A glutamine on one helix of the target, an OmpR/PhoB-type domain-containing protein, stands out in this site: four side chains of the starting antibody Fv converge on it.

Target sequence: MEVTRQDEVLRLGQLEIRTGDGLVLAAGRALTLSVREFQLLCALVRREGGIVARHDLYRTVWGGELRDGDRSIDVYVHKLRVKLDTALPGWHHIHTHVGFGYRFNPEPQSTSHPFHTKETATQQDPGTTPGV

Starting Fv: VH: DVQLQESGPSLVKPSQTLSLTCSVTGDSISRGLWSWIRKFPGNRLEYMGYVNFTGITFYNPSLKSRISITRDTSKNQYYLDLNSVTTEDTATYYCANFDGPYWGQGTLVTVSA VL: DIVLTQSPATLSVTPGNSVSLSCRASQSVSNNLHWYQQKSHESPRLLIKYASESMSGIPSRFSGSGSGTDFTLSINSVETEDFGMYFCQQDESILLTFGGGTKLEIK

Predicted structure:
């Protein structure tokens, strides 16, 4: 991870995060994130692929304590996940670990289909059956 | 309960540096997003920038050559420095956290000879 | 920069009547549009977040609507305590911007 004072550039998979400009590029194309989505991405990326508990992630980004039944963090994680995965459709970026939290790690999406044919579909190389 | 309080001089001469302190109680500035906003005469609000939970800053491009936002987590304070001020920098300055949201009461800074 | 244009600049109303304040964004901000009230010598007070979600403790006569580029703050049966400035604010981009404000004043 490269760190400069206010112009840090983070590169993870096909994502480039330019913190001083508040800018995210997905495969070289600008990706528009809201202020909160951008900060959420920064917090997740800083954990270098580790799982972040929901209450820790909330406390880091919002500064307060996450109340029981408050789903605001999950709404924002969902919004961010959709934007990232839509911008890079062959990839899954934010992983939910039920009961533990969220993890950022760009991984090729599984290509499994309920109706895949046996030979060709099941033998796809990139991101076949394992992962996701 | 989170509270923010601006402090600093109310009068600054042209070409000097405007320096303000935001004192935060009720939560740590090592978490969340801590901003400076100003309101000009005539009620125009301008977002100036922030320092985030990792100490990384973002500045309004219109101010980027003159602005510095820093923090001291041991004092739970963050700061605004605006260099080379002119009378057009006369405004009420607020520190704020938009997640609460929490705003300070604001401090009027007049830039005058 | 995302420019927020508020209209009208001044709105004179007799207490008891209802009003609508407009905020138009120069590009889509989705629902990332928020409404503040600021009375003289006070800090801004958040009324409505995300276009239509009322903050706790805000009187029910305040409501917000819209998405994308066109947003409205409605105040039913204006009370004397409601006079002051109203601002919209967007956080769709990292560079937060505010509208020029609408002054609500007694007719």
């Amino acid at each position: 991870m490269e760190v400069t004072r206010q112009d840090e550039v983070l590169r993870l998979g096909q994502l480039e995060i330019r913190t001083g400009d508040g800018l995210v590029l997905a495969a070289g194309r600008a990706l528009t994130l809201s202020v909160r989505e951008f900060q959420l991405l920064c917090a997740l990326v800083r954990r270098e692929g580790g799982i972040v508990a929901r209450h820790d992630l909330y406390r880091t980004v919002w500064g307060g304590e996450l109340r029981d039944g408050d789903r605001s963090i999950d709404v924002y994680v969902h919004k961010l996940r959709v934007k990232l995965d839509t911008a890079l459709p062959g990839w899954h970026h934010i992983h939910t670990h039920v009961g533990f939290g969220y993890r950022f790690n760009p991984e090729p999406q599984s290509t499994s289909h309920p109706f895949h044919t046996k030979e060709t579909a099941t033998q796809q190389d990139p991101g076949t059956t394992p992962g996701v | 309960d989170v509270q923010l309080q601006e402090s600093g001089p109310s009068l600054v001469k042209p070409s000097q540096t405007l320096s303000l302190t935001c004192s935060v109680t009720g939560d740590s500035i090592s978490r969340g997003l801590w901003s400076w906003i100003r309101k000009f005469p005539g009620n125009r609000l301008e977002y100036m920038g922030y320092v985030n939970f990792t100490g990384i800053t973002f500045y309004n491009p219109s101010l980027k050559s003159r602005i510095s936002i820093t923090r001291d987590t041991s004092k739970n304070q963050y700061y605004l420095d605006l260099n080379s001020v002119t009378t057009e920098d006369t405004a009420t300055y607020y520190c704020a956290n938009f997640d609460g949201p929490y705003w300070g009461q604001g401090t009027l800074v007049t830039v005058s000879a | 920069d995302i420019v927020l244009t508020q209209s009208p600049a001044t709105l004179s109303v007799t207490p008891g009547n209802s009003v609508s304040l407009s905020c138009r964004a120069s590009q889509s901000v989705s629902n990332n549009l928020h409404w503040y009230q600021q009375k003289s010598h006070e800090s801004p007070r958040l009324l409505i977040k995300y276009a239509s979600e009322s903050m706790s403790g805000i009187p029910s006569r305040f409501s917000g609507s819209g998405s994308g580029t066109d947003f409205t703050l409605s105040i039913n049966s204006v009370e004397t305590e409601d006079f002051g400035m109203y601002f919209c604010q967007q956080d769709e981009s990292i560079l937060l911007t505010f509208g020029g404000g609408t002054k609500l004043e007694i007719k």

Numbering runs sequentially along each chain. Every structure and verdict here comes from computation, with no affinity measured.

The glutamine, Q39, hydrogen-bonds to heavy-chain Y50 and N52 and lies against heavy-chain L33 and F53. Nearby, the light chain covers target V35. Each mutant is built on and compared with the reference, the best design so far.

## Heavy-chain G32R, Y50R, F58V and N97D

With these four mutations, the binder's predicted hold on the target is far weaker, and no reliable pose emerges. In the reference, G32 makes a backbone hydrogen bond with target T60, Y50 engages Q39 and F58 rests on D21, while N97 has no steady partner. Removing two aromatic rings while adding three charges leaves many possible causes.

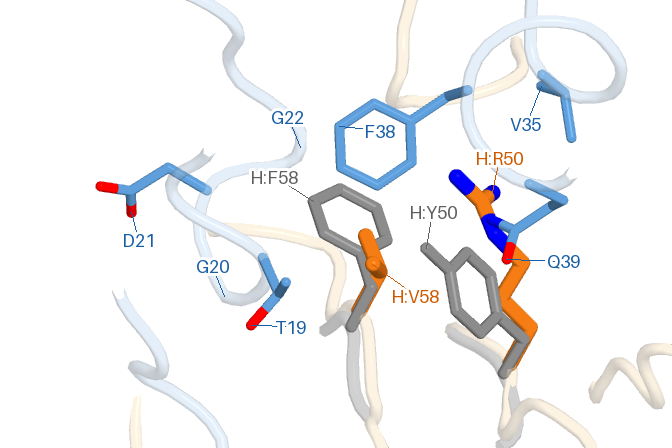
Heavy-chain Y50R and F58V laid onto the earlier pose near target D21 and Q39, with old side chains gray, new ones orange and target residues blue. In every panel, a dashed line is a polar contact in that particular model; the text follows the consensus of the predictions, so the two can differ.

## Heavy-chain R31W, F53N and D99I, light-chain I94Y

This mutant's interface is predicted to be worse than the reference's. Heavy-chain W31 avoids the like-charge pairing with target R59, and light-chain Y94 keeps the isoleucine's contacts. However, heavy-chain N53 only grazes T60, I99 cannot replace the salt bridge to target R36, and the bridge from heavy-chain K64 to target D21 also disappears. These losses plausibly outweigh any relief.

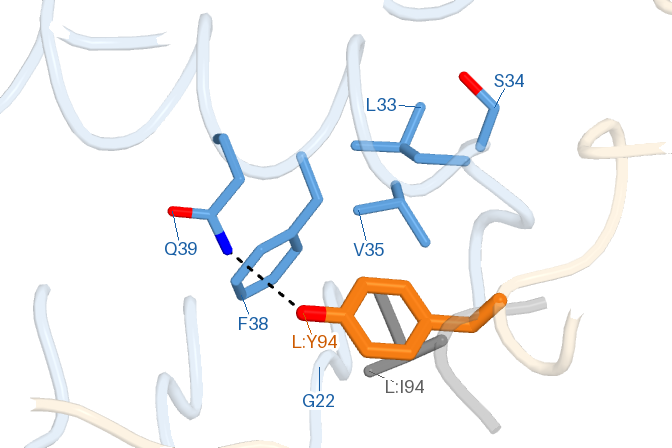
Light-chain I94Y beside target G22, V35 and F38.

## Heavy-chain L33N, light-chain N31L, D91A and L96F

This variant loses much of its predicted affinity and has no dependable pose. Heavy-chain L33 originally touches target Q39, light-chain D91 and L96 cover V35, and light-chain N31 brushes K79. Two adjacent patches change together, so no single mutation can be blamed.

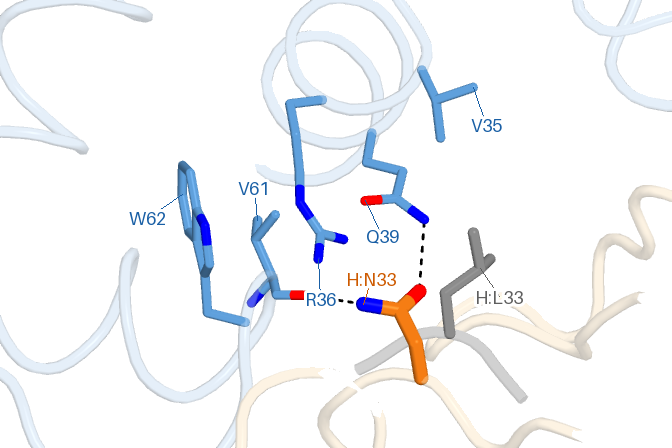
Heavy-chain L33N near target V35, R36 and Q39.

## Heavy-chain G32F, light-chain L96D

Swap in this pair and the model gives a weaker binder with a shifted pose. The backbone hydrogen bond of heavy-chain position 32 moves from target T60 to W62, against which the new ring lies. Heavy-chain L33 slides from Q39 to V35, and light-chain D96 loses V35, a poor partner for a carboxylate.

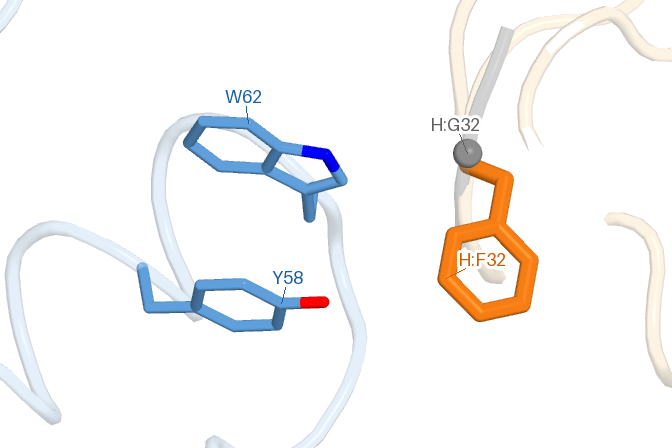
Heavy-chain G32F near target Y58 and W62, with the old binder laid onto the new pose.

## Heavy-chain D27G and Y50E

Here the modelled grip is far weaker, with no trustworthy pose. D27 only skims target G63 and G64, whereas Y50 both hydrogen-bonds to Q39 and lies against it. Losing the tyrosine is the likelier cause, though the pair does not isolate it.

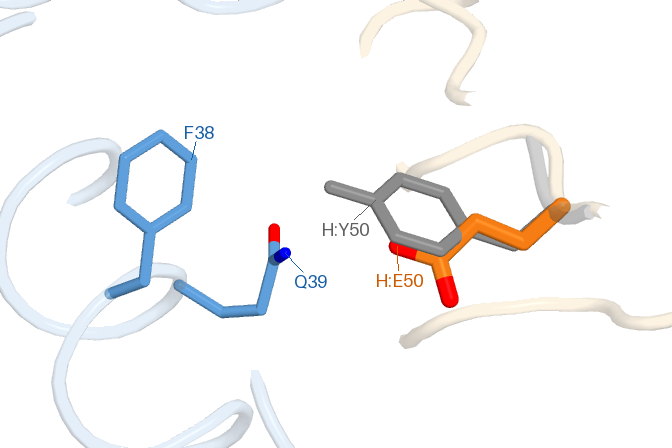
Heavy-chain Y50E laid onto the earlier pose beside target F38 and Q39.

## Heavy-chain L33E

For L33E alone, the computed interface is far worse and no pose is convincing. Glutamate might seem a good neighbour for target Q39 and R36, but the result suggests that this spot needs leucine's nonpolar bulk against Q39.

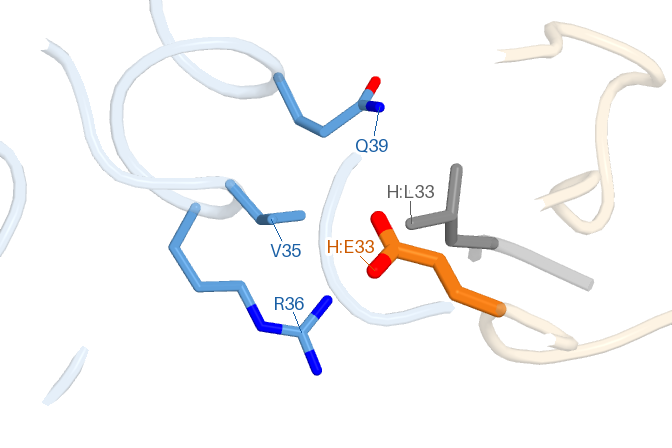
Heavy-chain L33E near target V35, R36 and Q39.

## Heavy-chain F53N

The F53N mutant is expected to lose affinity. The phenylalanine in CDR-H2 spans target Q39, A43, T60 and V61, while asparagine reaches only T60. A small polar amide apparently cannot cover this largely nonpolar surface between helices.

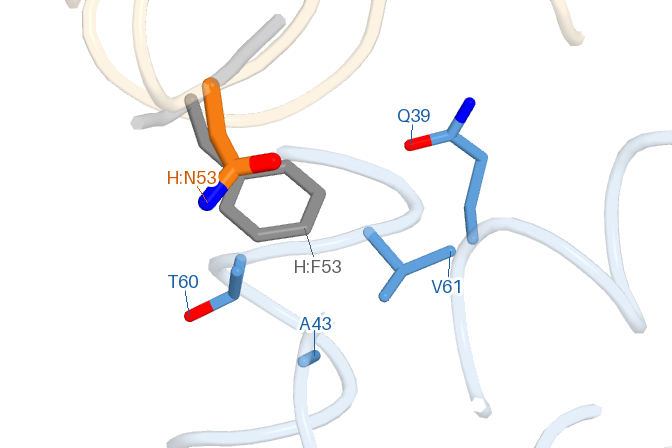
Heavy-chain F53N facing target Q39, A43, T60 and V61.

## Heavy-chain G32T

Put threonine in place of G32 and predicted binding weakens. The backbone hydrogen bond to target T60 survives, but light-chain L96 loses contact with V35. Where the backbones approach this closely, a side chain may disturb how the whole Fv sits.

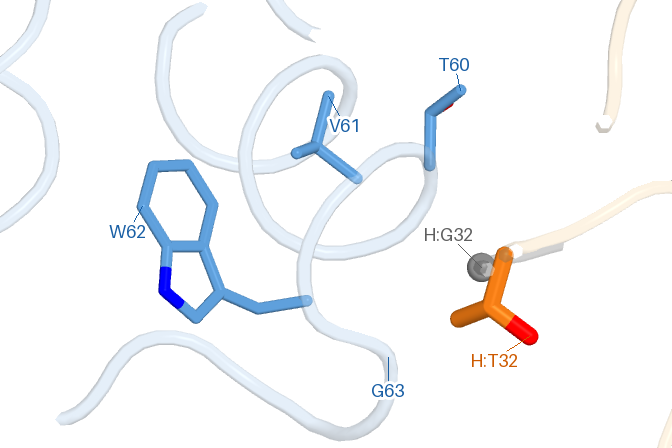
Heavy-chain G32T beside target T60, V61 and W62.

## Heavy-chain F53I and I56S, light-chain S93V and I94L

This mutant's computed hold is far weaker, and its placement is uncertain. The mutations remove the ring at heavy-chain 53, shrink the residue resting on target T19, and reshape CDR-L3 where it meets V35 and F38. Their separate costs are unknown.

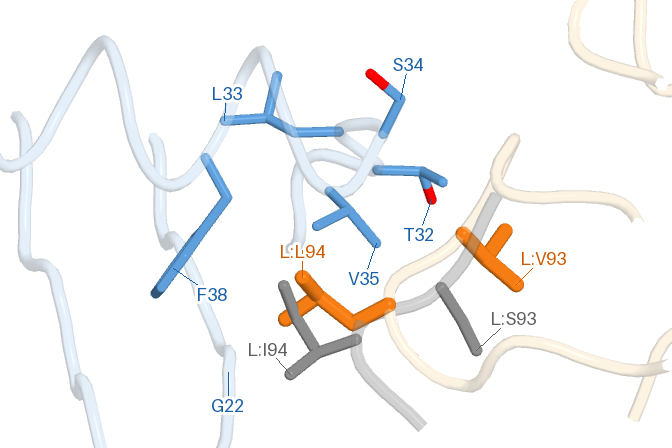
Light-chain I94L and S93V near target L33, V35 and F38.

## Heavy-chain R31H and F53N

The predicted interface for this pair falls below the reference's. H31 still touches target R59, without the like-charge pairing, but N53 hardly reaches T60, and light-chain Y50 loses its hydrogen bond to target Y76. Histidine does not rescue F53N, which is unfavorable by itself.

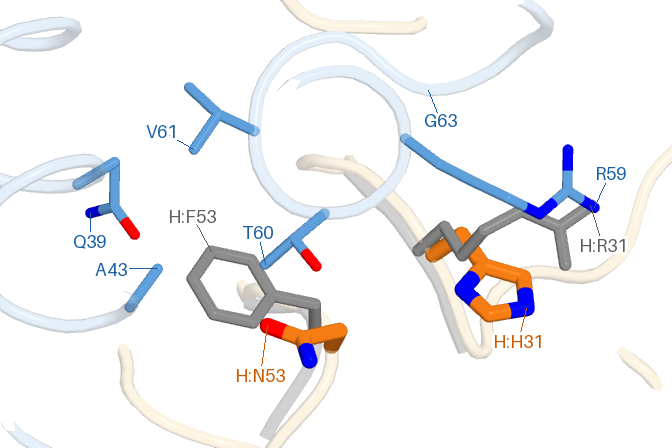
Heavy-chain F53N and R31H near target Q39, R59 and T60.

## Heavy-chain L33A and Y59V

This variant sheds much of its computed affinity, and no clear pose remains. In the reference, L33 lies against target Q39 and Y59 against Q6. Alanine carries no charge, so lost bulk at 33 may be harmful in itself, although Y59V could contribute.

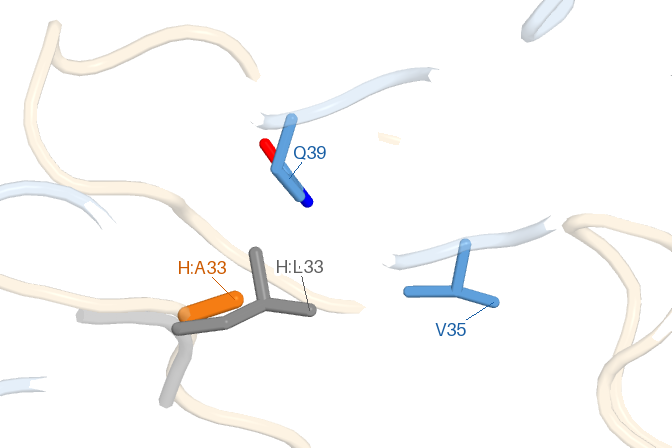
Heavy-chain L33A near target V35 and Q39.

## Heavy-chain S30T, light-chain I94M

Introduce these two and the binder is predicted to be stronger, so both carry forward into a new reference. Heavy-chain position 30 has no steady target contact before or after. Light-chain M94 keeps V35 and F38 but gives up G22. Flexible methionine may fit this nonpolar patch better than branched isoleucine, though neither mutation is tested alone.

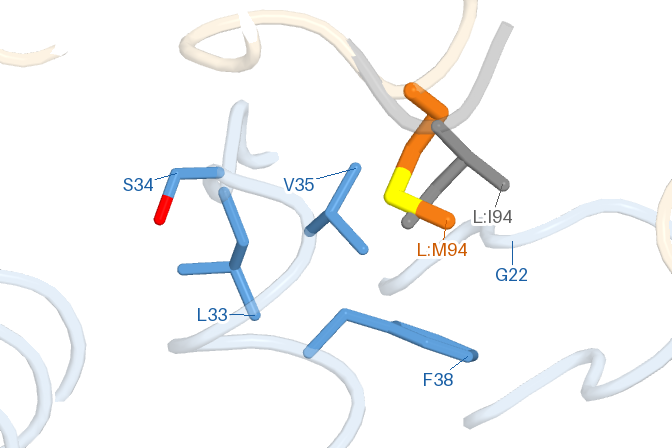
Light-chain I94M beside target G22, V35 and F38.

## Heavy-chain G32F, T57S and D99Q, light-chain S93T

The modelled hold is far weaker in this mutant, which finds no reliable pose. Heavy-chain T57 and light-chain S93, near target T4 and V35 respectively, change conservatively. Likelier suspects are the bulk added at heavy-chain 32, beside T60, and the loss of the charge at 99 that pairs with R36.

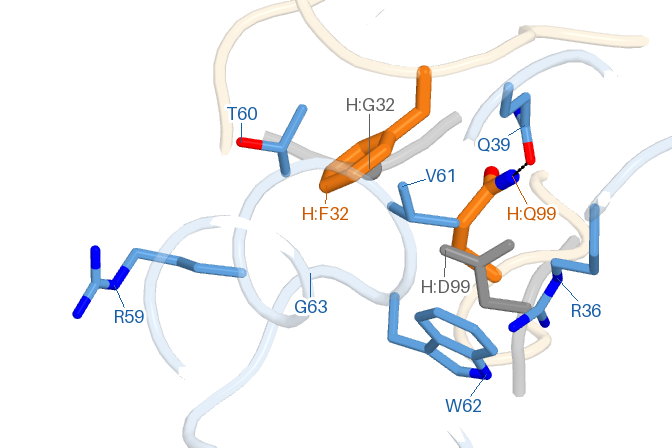
Heavy-chain G32F and D99Q near target R36, T60 and W62.

## Heavy-chain T57G, F98L and P101D, light-chain D91T

The computed interface improves with these four, and all enter the reference. Light-chain T91 rests on target V35, which the aspartate only grazes in the preceding reference; its methyl group plausibly suits valine. Heavy-chain G57 trades contact with T4 for several glancing ones, and heavy-chain Y59 regains Q6. Neither L98 nor D101 steadily touches the target. Light-chain N31 loses a hydrogen bond to K79, and the net gain cannot be assigned to one mutation.

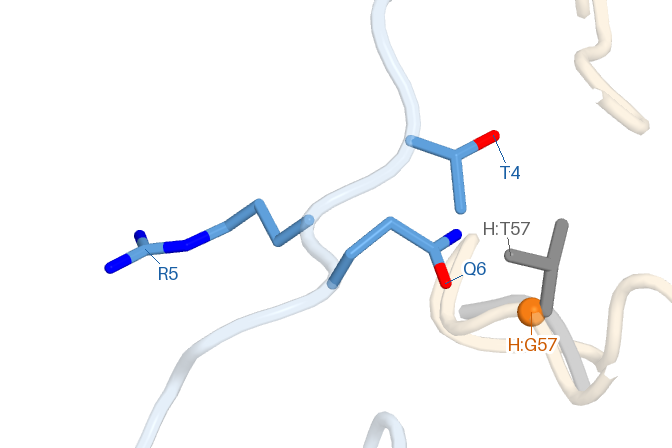
Heavy-chain T57G beside target T4, R5 and Q6.

## Light-chain L96Q

The L96Q mutant gains predicted affinity and becomes the reference. Glutamine lies against target V35 just as leucine does, while light-chain Y50 loses its hydrogen bond to Y76. The contacts do not explain the improvement.

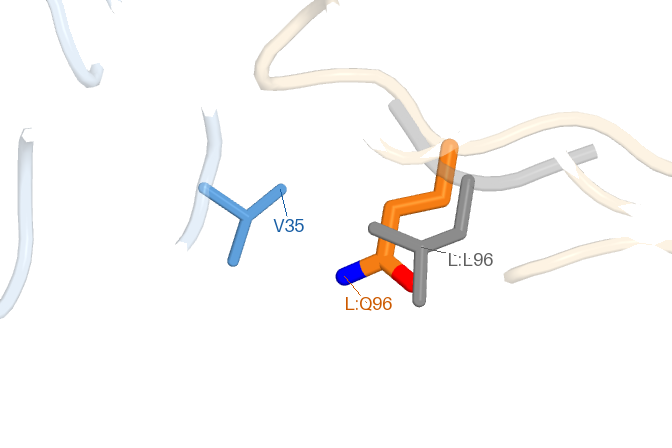
Light-chain L96Q beside target V35.

## Heavy-chain F58H

Exchange F58 for histidine and the expected result is a weaker binder. The ring leaves target D21, hydrogen-bonds to the T19 backbone and touches G20, G22 and F38. Elsewhere, heavy-chain F53 loses C42, light-chain T91 loses V35, and light-chain Y50 loses a hydrogen bond to R36. The local gains seem not to repay these losses.

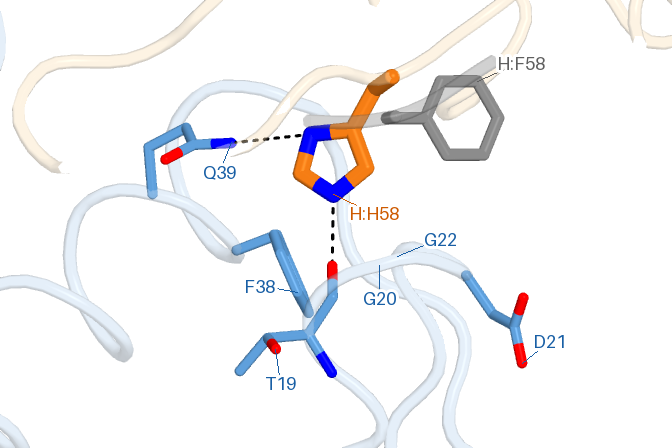
Heavy-chain F58H among target T19, G20, D21, G22 and F38.

## Heavy-chain I56T

With I56T, the predicted hold is about unchanged, and the reference stays. Threonine, also branched, still rests on target T19. Heavy-chain T54 loses R46, while the heavy-chain framework picks up M1 and E2, changes that may roughly cancel.

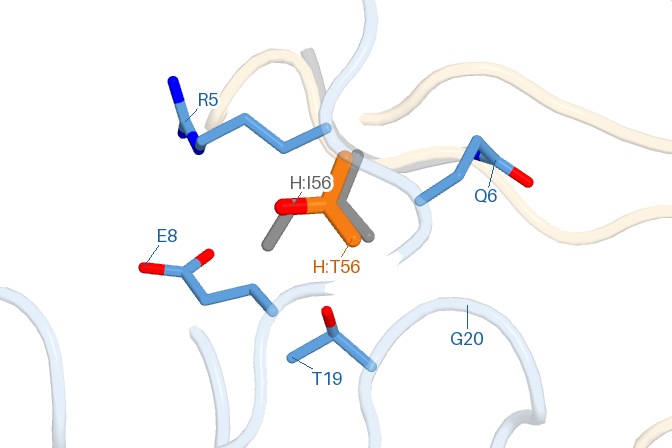
Heavy-chain I56T near target T19 and G20.

## What the target asks of a binder

The best design carries heavy-chain S30T, T57G, F98L and P101D with light-chain D91T, I94M and L96Q. It is predicted to bind far better than the start, with a confidently modelled interface.

Final Fv: VH: DVQLQESGPSLVKPSQTLSLTCSVTGDSITRGLWSWIRKFPGNRLEYMGYVNFTGIGFYNPSLKSRISITRDTSKNQYYLDLNSVTTEDTATYYCANLDGDYWGQGTLVTVSA VL: DIVLTQSPATLSVTPGNSVSLSCRASQSVSNNLHWYQQKSHESPRLLIKYASESMSGIPSRFSGSGSGTDFTLSINSVETEDFGMYFCQQTESMLQTFGGGTKLEIK

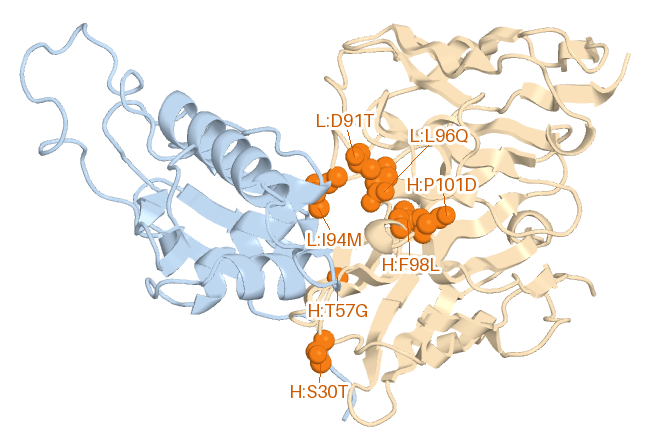
The final complex, with the target pale blue, the binder pale orange and side chains that differ from the start as orange spheres.

The predictions favor an intact heavy-chain core around target Q39: leucine at 33, hydrogen bonds from Y50 and N52, and phenylalanine at 53 reaching across C42, A43, T60 and V61. They favor glycine at heavy-chain 32 beside T60, and phenylalanine over histidine at 58, while 56 tolerates threonine. Heavy-chain D99 and K64 supply salt bridges to target R36 and D21, though neither is tested alone.

Around target V35 and F38, they favor uncharged light-chain residues: T91, M94 and Q96, with only the glutamine's benefit isolated. The changes to avoid are charge at heavy-chain 33, a small polar residue at 53 and added bulk at 32, and, less certainly, shrinking L33 or replacing heavy-chain Y50 with a charged residue.